# Substitutions in a nanobody against a Nitrososphaerota double-stranded DNA-binding protein

The target was a double-stranded DNA-binding protein from Nitrososphaerota.

Target sequence: MSEDKELEMLKQKKIKELMKRIENQNKQINPKDILLTRLVDRGDEVLKIAETHYPKETEHIVNQLIQLIKDGKINNSVSGGELLSVFRNAGLRITVPTSISVSKDGKMTSLSDKLKGKKE

Starting nanobody (VHH), numbered sequentially along the chain: EVQLVESGGGLVQPGGSLTLSCAASGFTISDFTMAWYRQAPGKKRELVAGVGGGGSTRYMDSVKGRFTISRDNAKNSVYLQMNSLRAEDTAVYYCAAWGYDSSGEYRTYWGQGTLVTVSS

In silico complex, binder last:
């Protein structure tokens, strides 16, 4: 291989390495992660239910929330209750289990079920 | 001038432990979401763990109970304690940050990555 060909191959290798470093530094955060890391108080459960039943509508609403976060219009955590209100105000029919459950050895018993077991 | 510098990667046997560190310079992490991502060969980069400025944490399902993210605002650093490591945890791990800088601009930062190999 001539000296000119070897030098050109080294330059191309260095250019590829530099572009790879630049690409990594400019890689976007997955926008959904911006919302996911703000969710508290069962917000991830509400989001999962909405995605399962209304995937396209949920995607649009999530993108709007992400933009509000990036614009500084949502500065705090987003609770499950707040997220549920957003979805319902958009017309999505989402039901989330709200009963308090006492779990023992894999059993789930709601507090209301325990109270209902009493005789009249 | 902004840098996120990861360290602590290496070769470890299944069941082993590693602690990853990410030191930030050029900005103060206090109000940023700090996160660890990983990218295995042929896969998309995925969120492993995140910690918000208010201290709320989020983990991907496959690492819950094994990995712990923590932040030390005084040292301007974030950590990932990785226990009970498995072969499927093999990846390049990246530190990431997003939030508002001191000028009020929304910023996203990436580290260069540290390789974790879990192999017999």
């Amino acid at each position: 291989m001539s000296e000119d060909k070897e030098l050109e191959m080294l330059k191309q290798k260095k250019i590829k390495e530099l572009m790879k470093r630049i690409e990594n530094q400019n890689k976007q955060i997955n926008p959904k992660d911006i919302l996911l890391t703000r969710l508290v108080d069962r917000g991830d459960e509400v989001l999962k239910i909405a995605e399962t039943h209304y995937p396209k509508e949920t995607e649009h609403i999530v993108n709007q929330l992400i933009q509000l976060i990036k614009d500084g219009k949502i500065n705090n955590s987003v609770s499950g209750g707040e997220l549920l209100s957003v979805f319902r105000n958009a017309g999505l029919r989402i039901t989330v289990p709200t009963s308090i459950s006492v779990s023992k050895d894999g059993k789930m018993t709601s507090l209301s079920d325990k109270l209902k077991g009493k005789k009249e | 001038e902004v840098q996120l510098v990861e360290s602590g990667g290496g070769l470890v046997q299944p069941g082993g432990s590693l602690t990853l560190s990410c030191a930030a310079s050029g900005f103060t992490i206090s109000d940023f979401t700090m996160a660890w991502y990983r990218q295995a060969p042929g896969k998309k980069r995925e969120l492993v763990a995140g910690v918000g400025g208010g201290g709320s944490t989020r983990y991907m399902d496959s690492v819950k109970g094994r990995f712990t993210i923590s932040r030390d605002n005084a040292k301007n650093s974030v950590y990932l304690q990785m226990n009970s490591l498995r072969a499927e945890d093999t990846a390049v791990y990246y530190c990431a940050a997003w939030g508002y800088d001191s000028s009020g601009e929304y910023r996203t930062y990436w580290g260069q990555g540290t390789l974790v190999t879990v192999s017999s």

All structures and changes in binding were computed predictions, not measurements.

## Design 1: W98L/Y106F

W98L/Y106F was assessed against the starting nanobody, which served as the template until bettered. The predicted verdict was a large loss. In the binder's CDR3, W98 had rested against target I29, D33, I34 and T37, and Y106 against target K70. The variant could not be placed reliably, perhaps because leucine cannot span the surface that an indole covers.

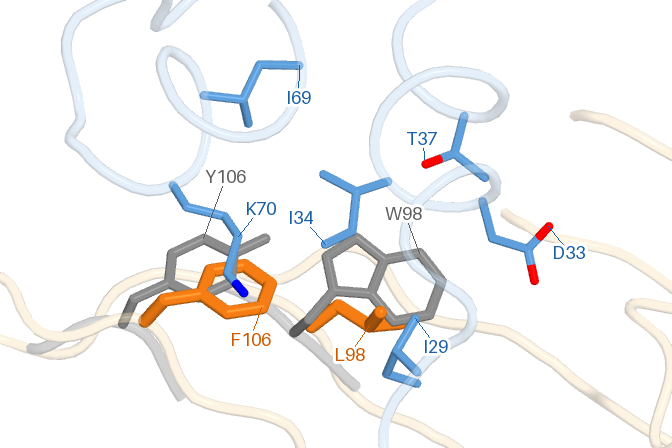
W98L/Y106F overlaid on the template pose, with old side chains gray, new ones orange and target residues, including I29, I34 and K70, blue. Each close-up shows one of several predicted models, with close polar atoms joined by dashes; the description keeps to bonds found in a majority of the models.

## Design 2: W98L/Y100F

W98L/Y100F amounted to a major predicted setback, with no dependable binding mode. Besides shrinking binder W98, it removed the hydroxyl of CDR3 residue Y100, which had hydrogen-bonded to the target backbone at I69, K70 and G72. Either change could have been responsible.

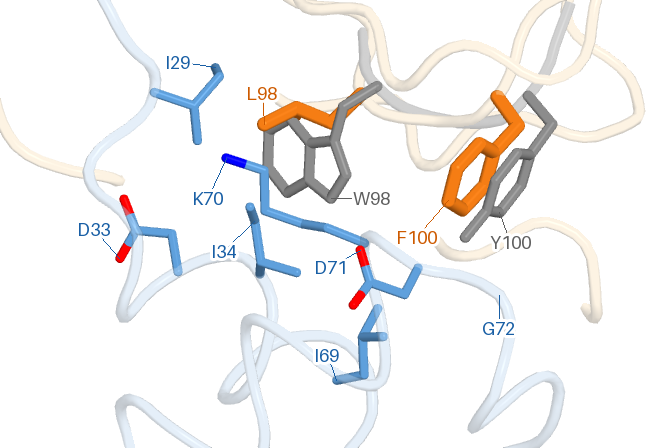
W98L/Y100F overlaid on the template pose, near target I29, I34, K70 and G72.

## Design 3: W98M/T108Y

The binder with W98M/T108Y was predicted to be far weaker than the template. Both original CDR3 residues had contacted target I29. A flexible methionine and a bulky tyrosine may have fitted that shared patch poorly, although the modelled complex was too uncertain to tell.

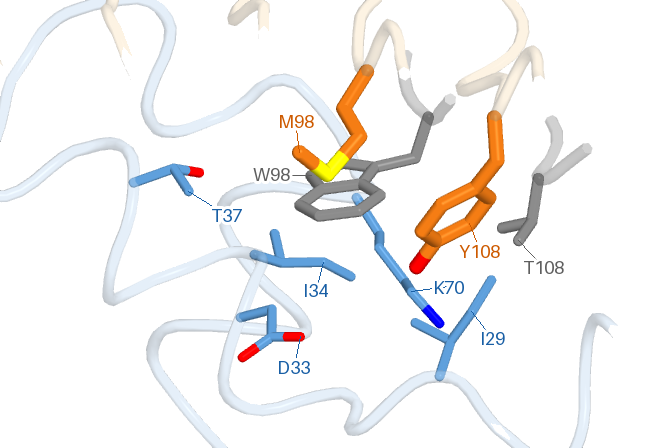
W98M/T108Y beside target I29, D33, I34 and T37.

## Design 4: Y100F/Y106P

Y100F/Y106P was flagged as probably much looser in predicted binding, and no convincing pose emerged. Both binder tyrosines had engaged the region around target K70. Phenylalanine lacks a hydrogen-bonding hydroxyl, while proline restricts the backbone and might have distorted CDR3.

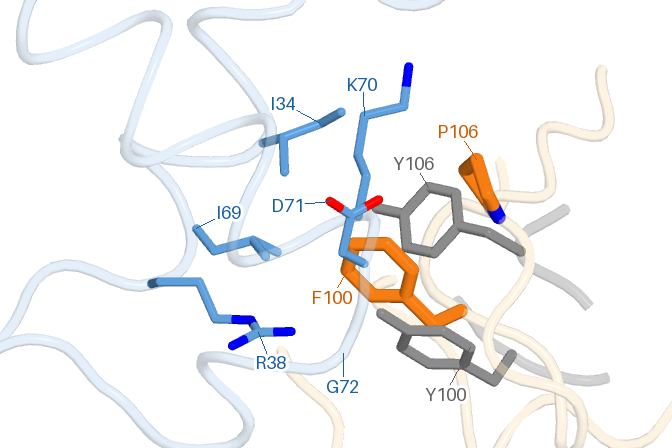
Y100F/Y106P overlaid on the template pose, near target I69, K70 and G72.

## Design 5: R58G/W98L

When R58G/W98L was examined, predicted binding was greatly diminished. Glycine removed the CDR2 side chain that had lain against target L36, and the binder's placement became uncertain. The recurrence of W98L in poor designs cast suspicion on it without isolating its effect.

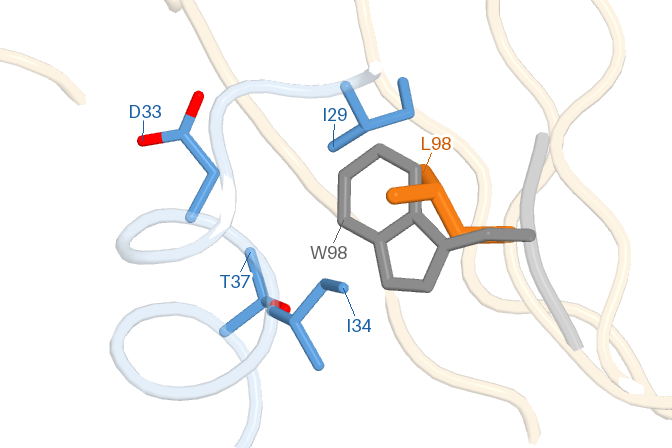
W98L overlaid on the template pose, near target I29, D33, I34 and T37.

## Design 6: T33L/Y100V

For T33L/Y100V, the computed verdict was a heavy loss. Binder T33, in CDR1, had contacted target T37, and valine at binder position 100 could not reproduce tyrosine's reach or polarity. Without a trustworthy structure, neither substitution could be singled out.

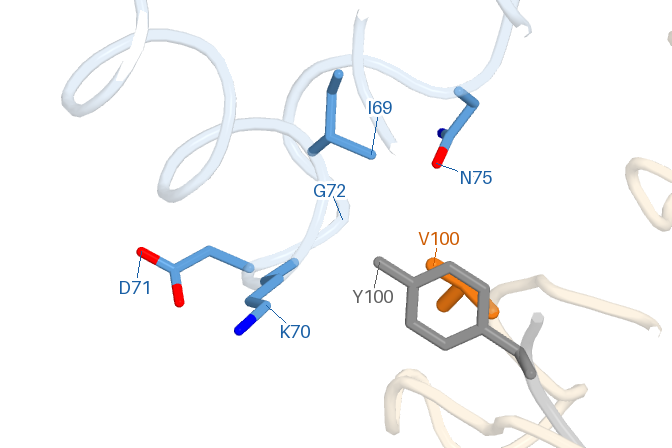
Y100V beside target I69, K70 and G72.

## Design 7: Y100R/Y106E

The prediction for Y100R/Y106E was a severe setback. Two CDR3 rings near target K70 gave way to flexible, charged side chains. Glutamate could in principle pair with that lysine, but no reliable pose supported such a pairing.

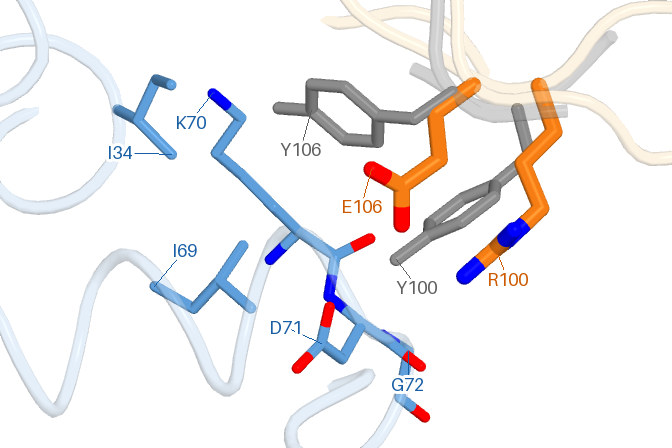
Y100R/Y106E overlaid on the template pose, near target I34, K70 and D71.

## Design 8: S56I/Y106L

With S56I/Y106L, the binder was a much weaker predicted hit than the template. Its CDR2 residue S56 had only grazed target T37 and V40. Added bulk there, or loss of the ring against target K70, might explain why no clear binding mode remained.

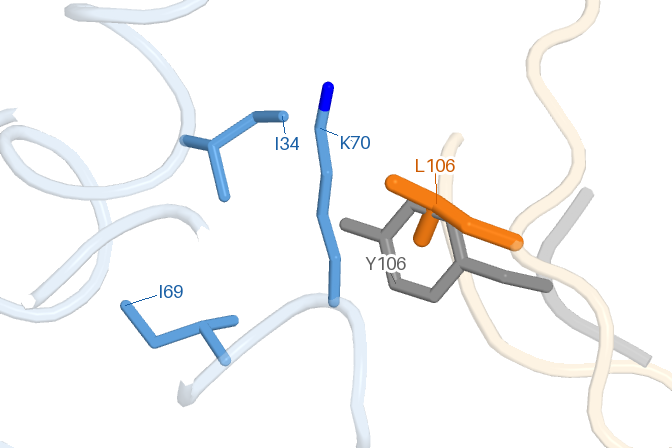
Y106L beside target I34, I69 and K70.

## Design 9: T108G

T108G was marked as likely to bind far more loosely in the model. Alone, it removed a binder side chain from target I29 and left the pose unresolved. Lost packing, greater CDR3 flexibility or both were plausible causes.

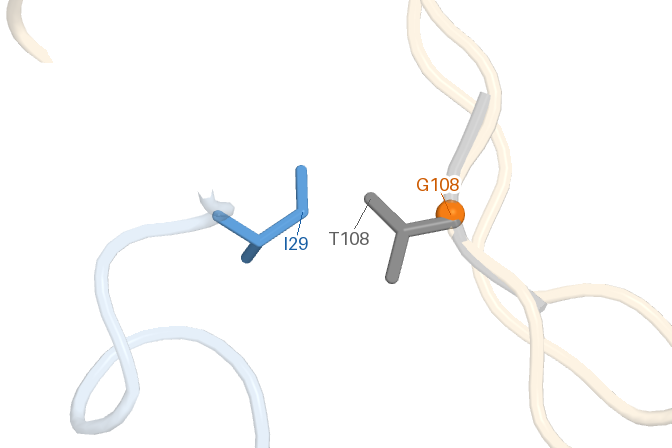
T108G overlaid on the template pose, near target I29.

## Design 10: R58N/Y100D

R58N/Y100D was examined next, and predicted binding was enhanced. Binder N58 hydrogen-bonded to the backbone of target L36, where arginine had simply packed. Binder D100 gave up tyrosine's hydrogen bonds and only skimmed target I69, K70 and G72, while framework D61 gained a salt bridge to target K48. The new polar contacts may have outweighed those lost. This design became the template.

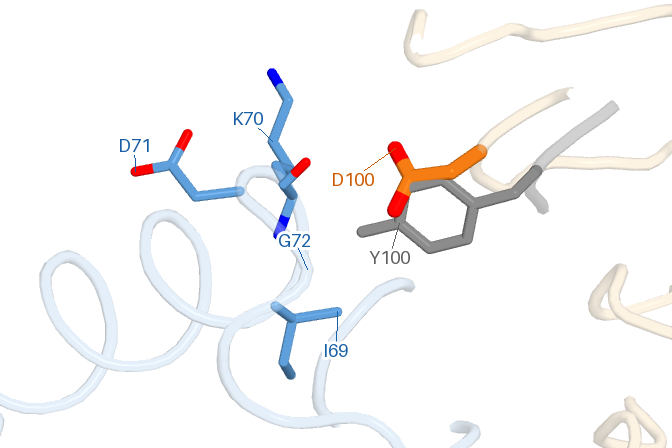
Y100D beside target I69, K70 and G72.

## Design 11: S56R/N58Y

Assessment of S56R/N58Y returned a predicted loss. In CDR2, R56 reached target V40 and Y58 lay against target L36, but the hydrogen bond to the L36 backbone disappeared. The larger side chains apparently offered too little in exchange, and the template was kept.

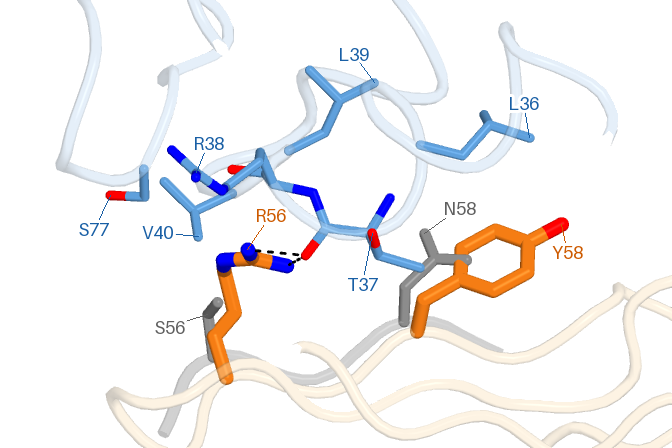
S56R/N58Y beside target L36, T37 and V40.

## Design 12: T33V/T108M

T33V/T108M represented a large computed setback, without a credible pose. The binder threonines had contacted target T37 and I29, respectively. Both lost their hydroxyls, and since valine preserves threonine's shape, polarity at position 33 or length at position 108 may have mattered.

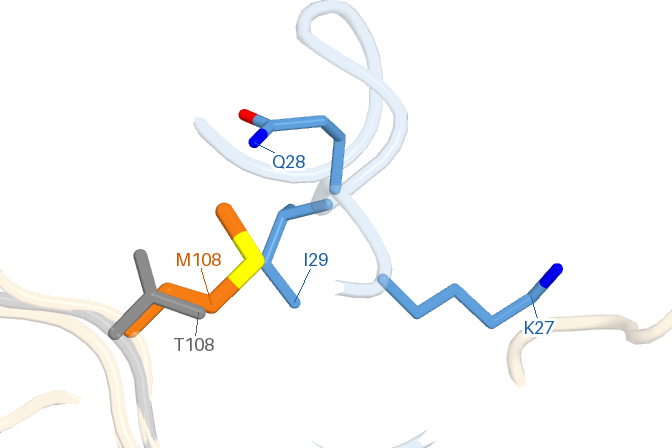
T108M overlaid on the template pose, near target K27, Q28 and I29.

## Design 13: D100N/Y106F

The binder carrying D100N/Y106F was a stronger predicted hit than the template. Its N100 formed a hydrogen bond to the backbone of target K70, while F106 preserved tyrosine's contacts with target I34 and K70. An amide can donate to a backbone carbonyl whereas a carboxylate cannot, which suggested a reason, although the substitutions were not separated. Both were carried forward.

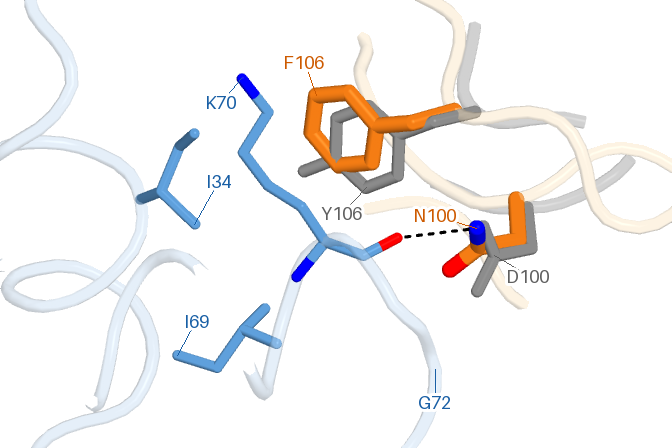
D100N/Y106F beside target I34, I69, K70 and G72.

## Design 14: W98I/N100L

Modelling flagged W98I/N100L as probably far looser than the template. The binder lost both the indole covering target I29, D33, I34 and T37 and the amide near target K70. It could no longer be positioned with confidence, consistent with aliphatic replacements failing in one or both roles.

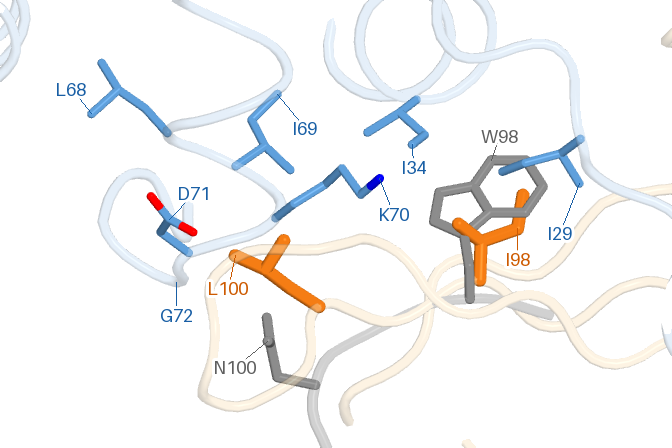
W98I/N100L overlaid on the template pose, near target I29, I34 and K70.

## Design 15: S56Q/W98I

On examination, S56Q/W98I diminished predicted binding. Binder S56, which by now hydrogen-bonded to the backbone of target T37, became a glutamine resting on target V40. Binder I98 retained target I29 but lost D33, I34 and T37, supporting the inference that tryptophan's breadth mattered.

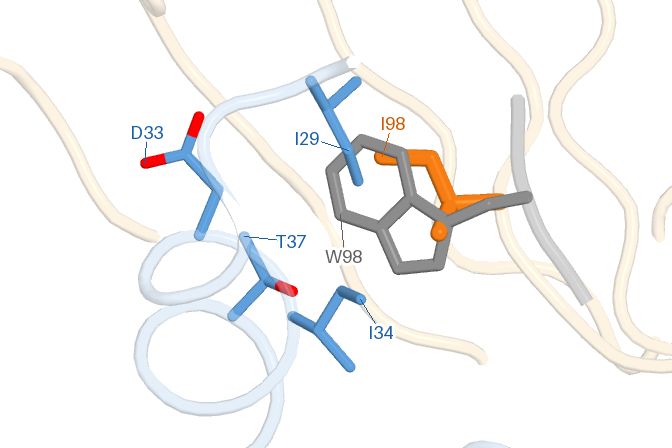
W98I beside target I29, D33, I34 and T37.

## Design 16: G50L

The predicted verdict on G50L was a large loss. This CDR2 glycine had scarcely reached target T37, and leucine made only glancing contact with target D33, L36 and T37. Binder T33 gained a hydrogen bond to target T37, but binder N58 and W98 stopped packing against it. The added bulk seemingly disturbed its neighbors.

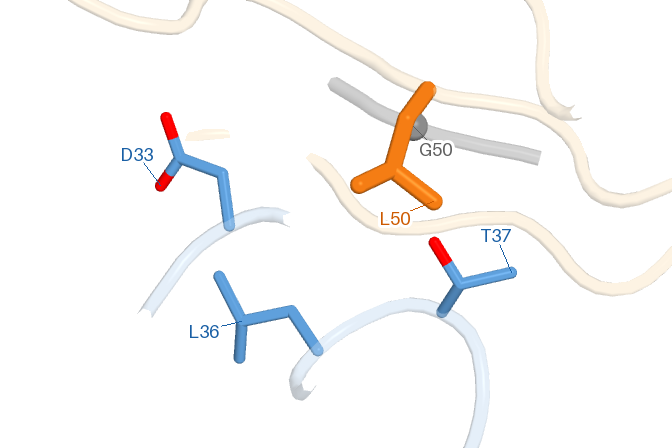
G50L beside target D33, L36 and T37.

## Design 17: T33D

T33D amounted to a predicted improvement. Binder D33 kept the contact with target T37 and added packing and a salt bridge with target R38. Binder S56 also met R38, although binder N58 lost its packing against T37. Charge complementarity was the likely source of the gain, and this design became the template.

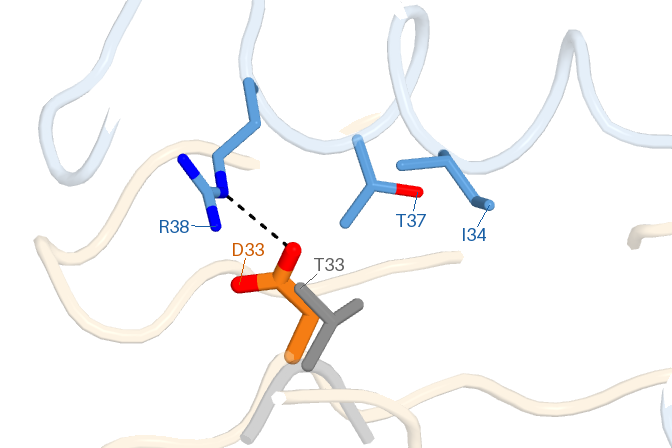
T33D beside target I34, T37 and R38.

## Design 18: N58R/T108S

The binder with N58R/T108S was predicted to be comparable to the template, which was retained. Its R58 still contacted target L36 and its S108 target I29, though binder D33 no longer packed against target T37. Serine thus appeared to preserve something that glycine had not.

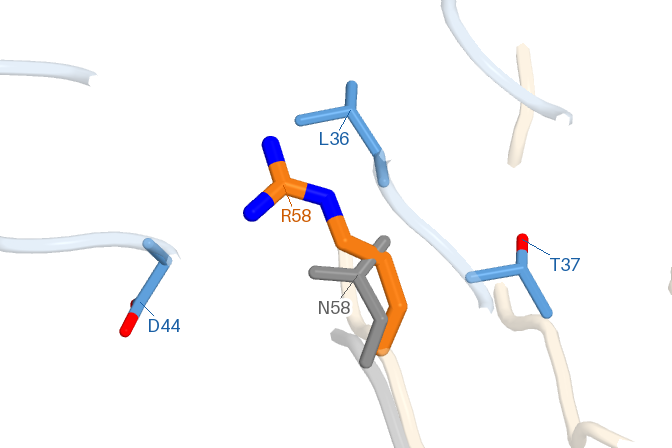
N58R beside target L36, T37 and D44.

## Design 19: D33I

D33I in the binder was flagged as probably much looser by prediction. Isoleucine contacted target T37 but lost R38 and its salt bridge. The pose shifted, costing binder S56 its interactions with target T37 and R38, and binder N58 its packing against target L36. This suggested that the carboxylate helped to orient CDR2 as well.

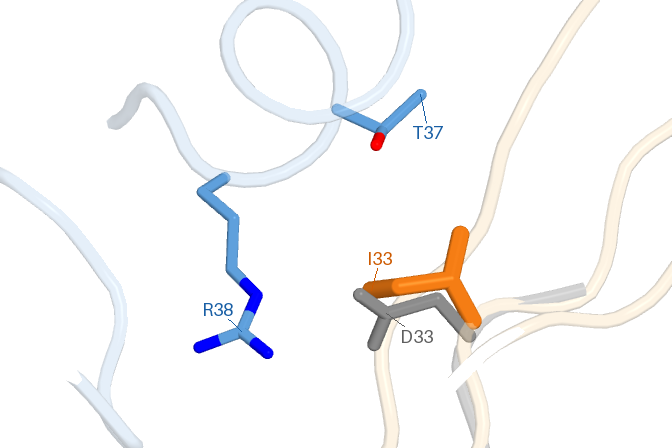
D33I beside target T37 and R38, with the template overlaid on the new pose.

## Final design and target preferences

Design 17 was the best overall. It carried T33D/R58N/Y100N/Y106F, had a confidently modelled interface and was predicted to bind far better than the starting nanobody.

Final sequence: EVQLVESGGGLVQPGGSLTLSCAASGFTISDFDMAWYRQAPGKKRELVAGVGGGGSTNYMDSVKGRFTISRDNAKNSVYLQMNSLRAEDTAVYYCAAWGNDSSGEFRTYWGQGTLVTVSS

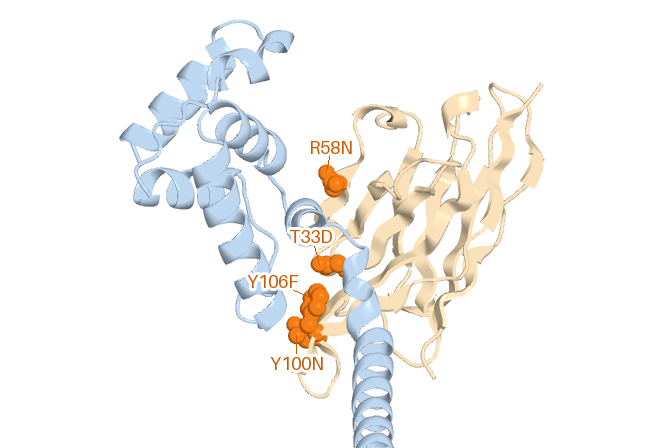
The final complex, with the target pale blue, the binder pale orange and side chains differing from the start as orange spheres.

The predictions favored an aromatic center flanked by compact polar residues. Binder W98 covered target I29, D33, I34 and T37, and binder F106 lay against target I34 and K70. Binder T108 and framework Y37, L47 and W110 completed the packing around target I29 and D33. Framework D61 and K64 formed salt bridges with target K48 and D44, respectively, although neither was varied.

The clearest preference, isolated by single substitutions, was for aspartate at binder position 33, facing target R38. Paired substitutions pointed less firmly to serine at binder position 56 and asparagine at 100, both hydrogen-bonding to the target backbone. Binder position 58 accepted asparagine or arginine, and 108 threonine or serine.

Within the binder, the predictions argued against leucine in place of G50, glycine at 108 and hydrophobic residues at 33. Every design that replaced W98, enlarged S56 or removed the aromatic ring at 106 also fared worse, although each carried a second substitution.